# A minibinder against a Streptomyces DUF4265 protein

The target is a DUF4265 domain-containing protein from Streptomyces.

Target sequence: MESQQGATADEVVAVTPVDDGHYLVRLSPGFCRGIAAGDVIAYDERNKSARVVERGGNIAVQVFHARVPADVIESFKGNAATIGGRVDGELESLVVLTFPVRVGFPSIESLLATLPEDGVEWEYGNVFDEQGEPLTWWKDIA

Starting binder: MRRFRRDAYRLVVVDPEQAAGIVRYVVSRFRDPDIIVGALRNLANMPVYRDAALALARELGVEIEPNPYAPLLQ

Computed backbone of the complex, before any changes:
Amino acid sequence: MESQQGATADEVVAVTPVDDGHYLVRLSPGFCRGIAAGDVIAYDERNKSARVVERGGNIAVQVFHARVPADVIESFKGNAATIGGRVDGELESLVVLTFPVRVGFPSIESLLATLPEDGVEWEYGNVFDEQGEPLTWWKDIA
Amino acid sequence: MRRFRRDAYRLVVVDPEQAAGIVRYVVSRFRDPDIIVGALRNLANMPVYRDAALALARELGVEIEPNPYAPLLQ
């Protein structure tokens, strides 16, 4: 652990190249902030830095859970699909969902409210910055 | 024309400073102790987040995976 730069600190994000240095994000990541499936990012391999250059019009939702029965989680995933969402990733205690922005925040939040109040906490992956301020990209699309 | 799986790349988008910020942000938004432990454990299983997750767990007094060789691939 002697690397001053944390040489092993990179998240793997599923992408498809679309231009030199530009990549289409295929799946909303589980932990990266500010991006979602459908976004085009500019990625500098030398500096390991990324920025969104074009929003794909999707909202990422990260649902963390504990003590929730598996059948409740499976039913929730099915219900997400009925309103136009999809599951982009799943880990123990984490489900990553992607919704087209036109589904709307109220519909997404109504769906999330069907999960048990105890043992579920969720947040948007690409709606707020690190300071908790809205990113506002959806206002230009809607 | 849709590209097949061999044209999909896994790509590095987070440097160490972003990883520490992401870990702290994720954990600071949660209140349920079991969710906090689960999130820290999941983050510690990913090499990109491991050091930051272990450091934050130590700061919070939370016991998580003592083995840094996360099960994802080792």

All structures and effects on binding described here are computed predictions, not laboratory measurements.

## The helices and their connecting loop

The first step mutates the binder with P16D and I35F, and predicted affinity is lower. P16 has no lasting target contact, whereas I35 nestles among the target's F64, H65, G119, V120 and E121. A rigid ring may crowd that site, but the variant cannot be placed reliably, so the cause is uncertain.

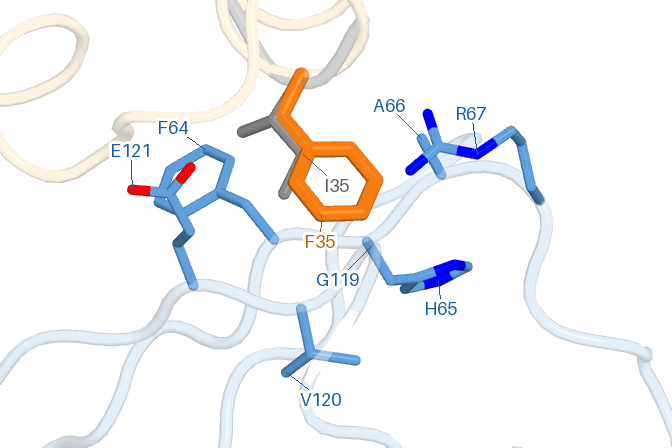
I35F is overlaid on the earlier pose near target F64, H65 and E121, with the old side chain gray, the new orange and target residues blue. In every panel, a dashed line is a polar contact in that particular model; only those that persist from model to model count as bonds in the text.

F30Y with A39L also gives a poorer predicted binder. Both original residues touch the target's F64, and F30 reaches its E121. Added bulk could disturb this fit, though no dependable pose emerges to show it.

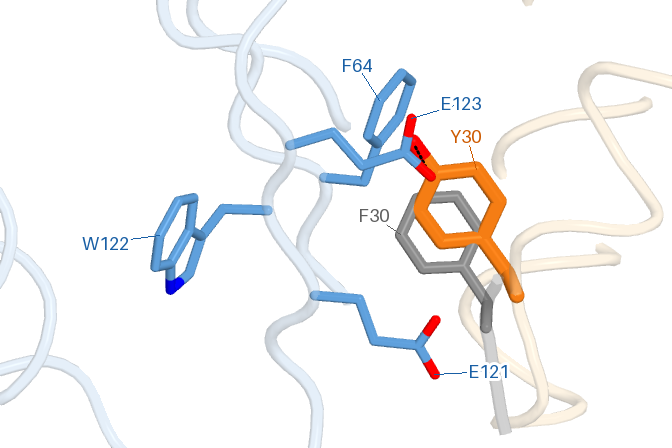
F30Y is shown beside target F64, E121, W122 and E123.

Together, V13H, P16I, R29H and G38L are predicted to destabilize the complex. Binder V13 lies against the target's V13, C32, Y43 and A50, and R29 forms a salt bridge with its E123. Histidine plausibly suits neither role, but the new arrangement is unresolved.

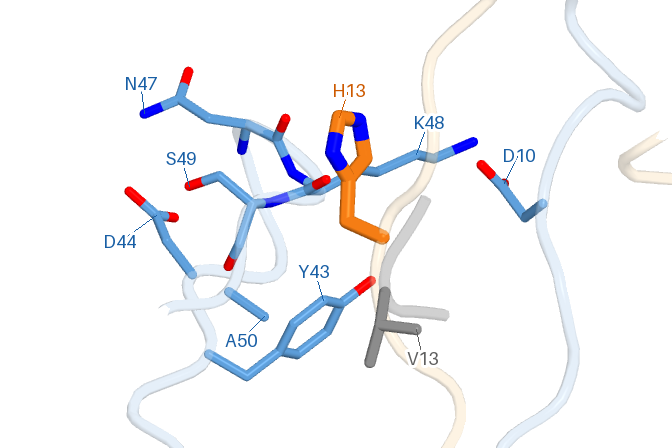
V13H is overlaid on the earlier pose near target Y43, K48 and A50.

The next step combines Y9W, I35L, V48D and D51L, and predicted affinity is lower. V48D puts an acid where valine touches the target's D10, which might cause repulsion. Without a trustworthy pose, no mutation can be singled out.

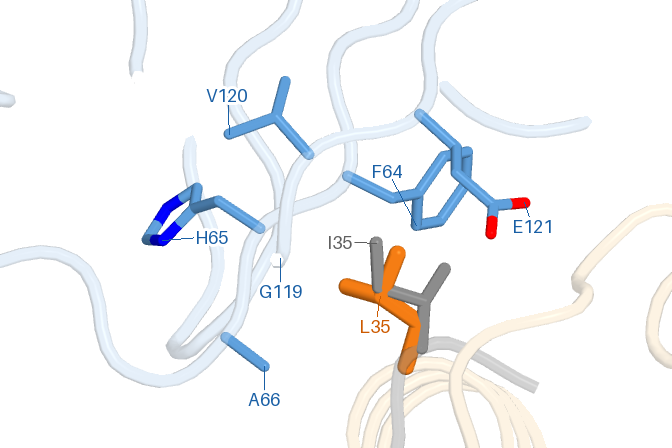
I35L is shown with target F64, H65 and E121.

Pairing R31Q with I35L yields a poorer predicted binder, again of uncertain placement. R31 hydrogen-bonds to the target's E121 through its backbone, which glutamine could also do, so the contacts offer no clear explanation. The starting sequence remains the working design.

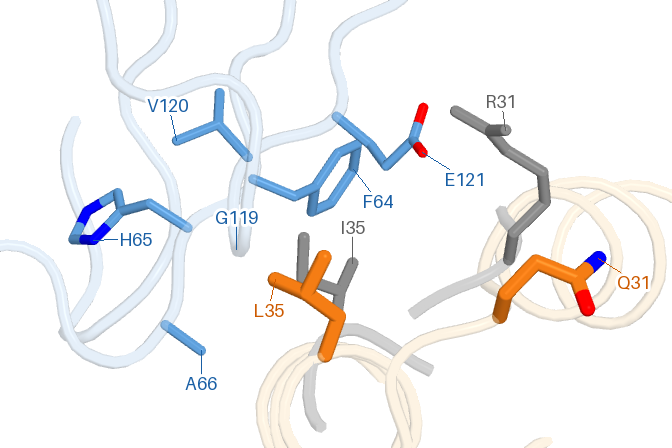
I35L and R31Q are shown near target F64, G119 and E121.

## The binder's strand and tail

V12N alone is predicted to stabilize the complex greatly and becomes the working design. Like valine, asparagine touches the target's D10 and makes a backbone hydrogen bond to its Y43, but it adds a hydrogen bond to D10. A neutral amide probably complements this acid better than a hydrocarbon does. The binder's tail also engages: L73 pairs its backbone with the target's E90, and Q74 reaches the target's L27 and S28.

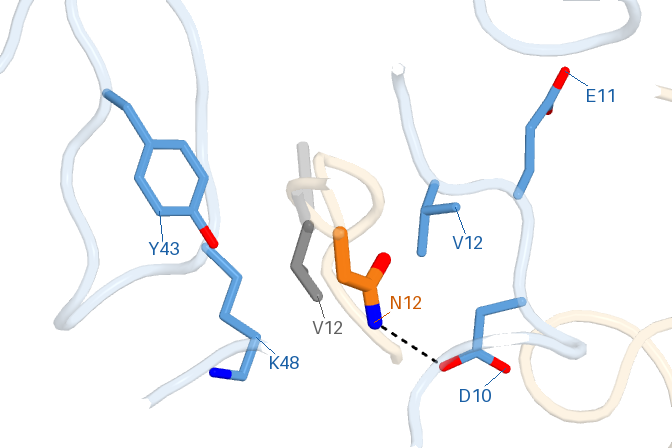
V12N is shown among target D10, Y43 and K48.

With P71L, predicted affinity is lower. Proline only grazes the target's L91, and leucine finds no steady partner. Meanwhile, binder L73 loses its hold on the target's G89 and E90, suggesting that the rigid proline helps position the tail.

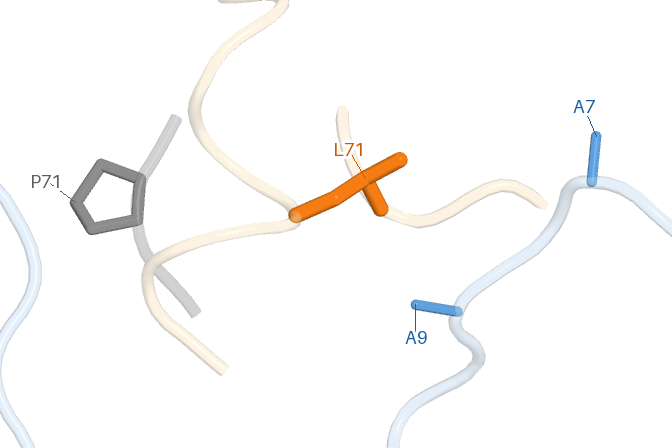
P71L is shown near target A7 and A9, with the old binder overlaid on the new pose.

Y9R, N12E, V26I and M46N together make a far poorer predicted binder. R9 keeps the backbone pairing with the target's V15 but loses the packing against it. E12 gains a salt bridge to the target's K48, yet trades the hydrogen bond with its D10 for like-charge proximity. That repulsion is a plausible contributor, although it is not isolated.

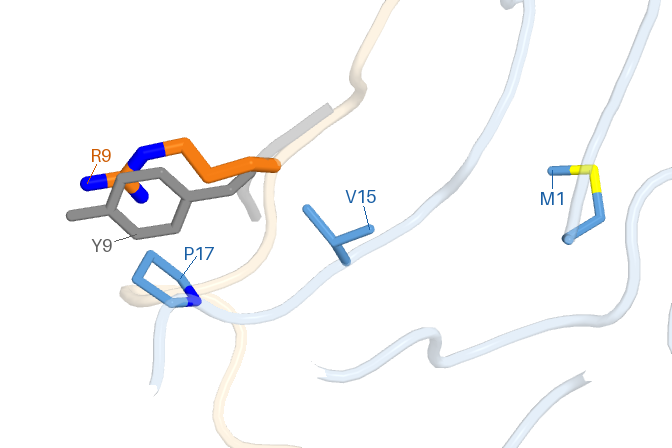
Y9R is shown with target M1, V15 and P17.

The pair V13T and Y25W is predicted to destabilize the complex severely. Threonine loses valine's contacts with the target's V13, Y43 and A50, perhaps because its hydroxyl suits this largely nonpolar patch poorly. Tryptophan still touches the target's R33 but lacks tyrosine's hydrogen bonds to R33 and E123. The whole binder shifts.

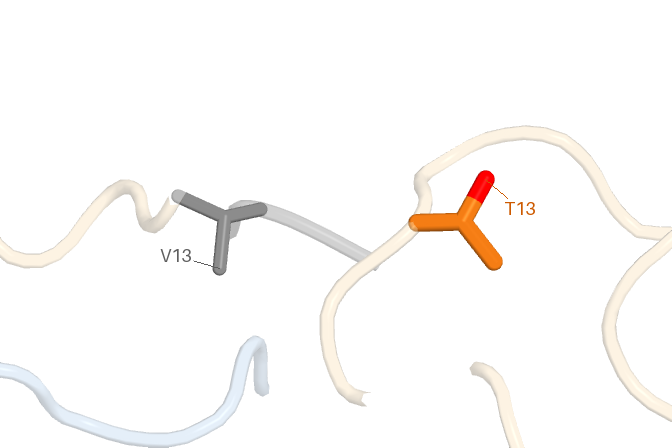
V13T is shown with the old binder overlaid on the new pose and no target residue close enough to draw.

After L11S and D34E, predicted affinity is much lower. L11 rests against the target's V15, Y23 and Y43, a surface serine is probably too small and polar to cover. Glutamate retains the charge with which D34 pairs with the target's R67, but the pose is too uncertain to tell whether that bridge survives.

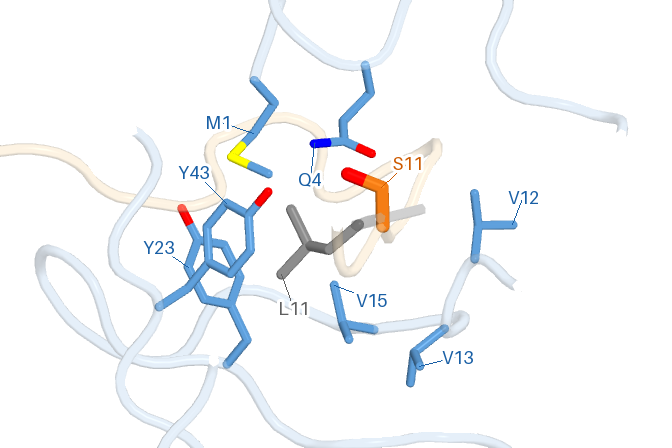
L11S is overlaid on the earlier pose near target V15, Y23 and Y43.

## The second helix and the strand

Y9W, I35V, N42D and M46Q give a better predicted binder, and all four enter the working design. D42 hydrogen-bonds to both the backbone and side chain of the target's S93, which may outweigh its closeness to the acidic E92. Binder I22 also gains contact with the target's F31 and C32. The other mutations shed packing: W9 with the target's V15 and P17, V35 with its V120, and Q46 with its F31. Credit belongs only to the combination.

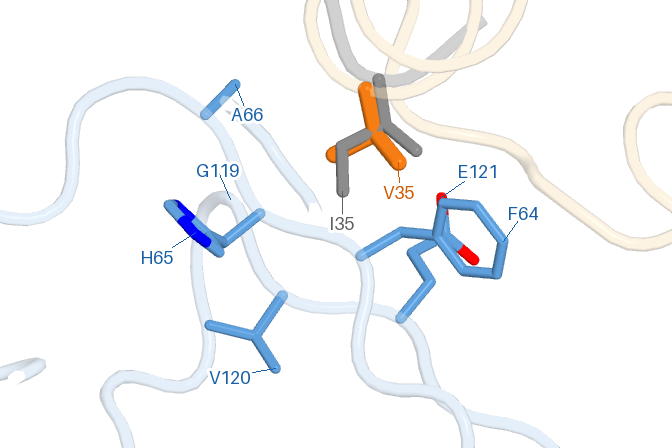
I35V is shown among target F64, H65, V120 and E121.

Introducing F4S, L11I, R29K and R31V lowers predicted affinity sharply. The binder moves, and I11 meets the target's V13, C32 and Y43, leaving V15 and Y23. K29 loses arginine's salt bridge to the target's E123, and V31 the backbone bond to its E121. Position 4 has no steady contact either way. The displaced strand and the lost polar links could both matter.

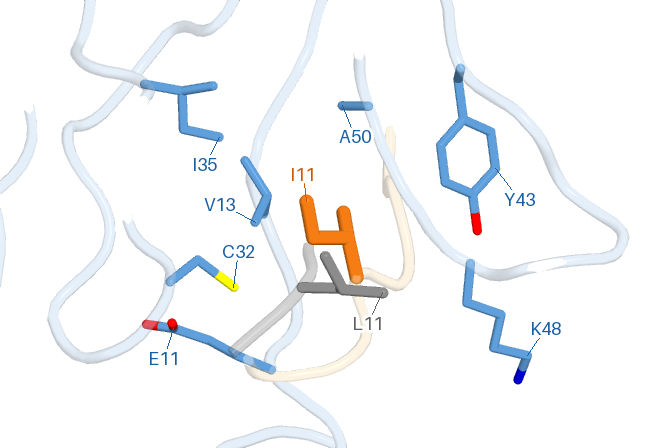
L11I is shown near target V13, C32 and Y43, with the old binder overlaid on the new pose.

Reverting with W9Y leaves predicted affinity about the same. Tyrosine keeps the backbone pairing and lies against the target's V15, P17 and Y23, while binder G38 and D42 each lose a hydrogen bond to the target's S93. Tryptophan is therefore unlikely to explain the earlier gain, though it stays in the working design.

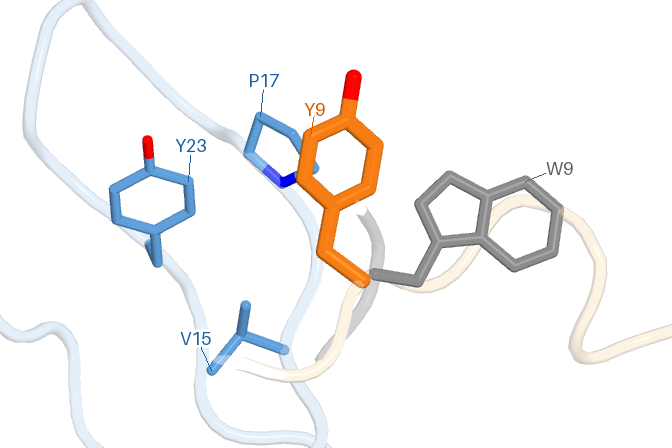
W9Y is shown beside target V15, P17 and Y23.

V35L with L43M is predicted to stabilize the complex, and both are carried forward. Leucine keeps valine's contacts and also reaches the target's A66, while M43 takes over the contact with its F31. Binder Y25 regains its hydrogen bond to the target's E123, although R31 and D32 lose bonds to its E121. Fuller packing may help, but leucine at 35 also appears in two poorer predicted binders, so its value may depend on the accompanying residues.

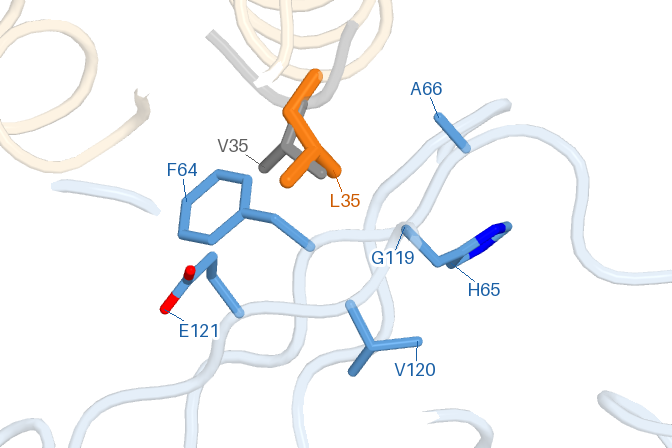
V35L is shown among target F64, H65, A66 and E121.

## The binder's N-terminal segment

D7R makes no appreciable difference to predicted affinity and is not kept. Aspartate only brushes the target's V15 and T16, and arginine does likewise, also skimming P17. Charge seems to matter little at this margin.

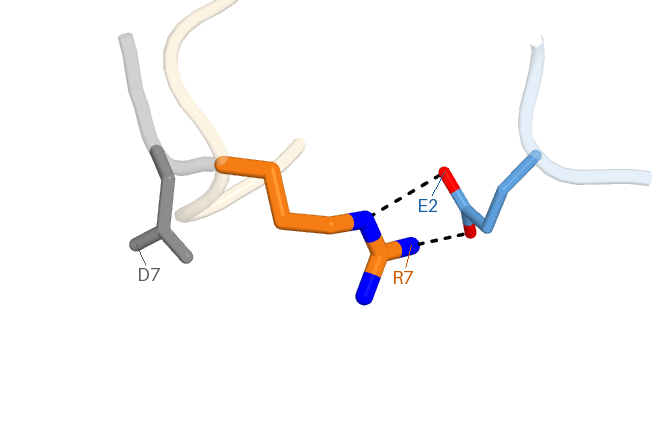
D7R is shown with target E2.

W9M, R10L, R41K and P47F leave predicted affinity essentially unchanged, and the working design stands. M9 preserves the backbone pairing and tryptophan's current contacts with the target's V15 and P17, adding Y23. L10 meets the target's E11 and A14 instead of its V12, F47 leans on its A9, and K41 loses a faint contact with its E92. These positions appear tolerant, although opposing effects could cancel.

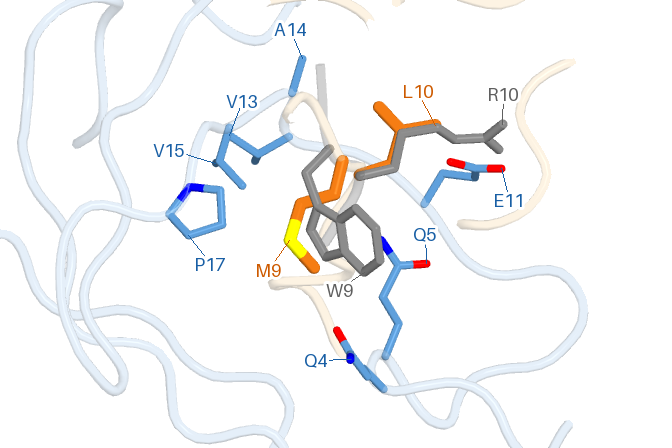
W9M and R10L are shown near target E11, A14, V15 and P17.

## What the target asks of a binder

The best design carries Y9W, V12N, I35L, N42D, L43M and M46Q. It is a far better predicted binder than the start, with a confidently modelled interface.

Final binder: MRRFRRDAWRLNVVDPEQAAGIVRYVVSRFRDPDLIVGALRDMANQPVYRDAALALARELGVEIEPNPYAPLLQ

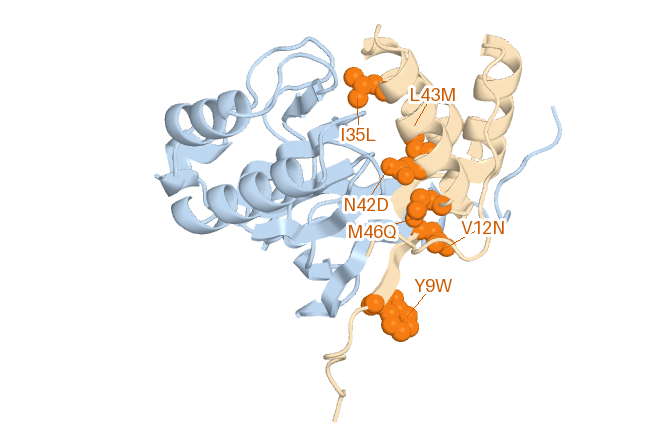
The final complex shows the target in pale blue, the binder in pale orange and the side chains that differ from the start as orange spheres.

The predictions favor a binder strand whose backbone pairs with the target's V13 and V15. Position 9 accepts tyrosine or tryptophan, and apparently methionine, while L11 and V13 supply nonpolar packing around the target's Y43. The clearest single preference is asparagine over valine at 12, hydrogen-bonding to the target's D10.

Along the helices and their loop, the favored design covers the target's F64 with V26, F30, L35 and A39, and its F31 with I22, M43 and Y49. Polar partners surround these patches: Y25 and R29 for the target's E123, D32 and D34 for its R67, and D42 for its S93. P71 appears to hold the tail so that L73 lies against the target.

The predictions disfavor replacing P71 with leucine. More tentatively, since the evidence comes from combined mutations, they argue against polar residues at 11 or 13, acids facing the target's D10, extra bulk such as F35 or L39 beside its F64, and giving up Y25 or R29.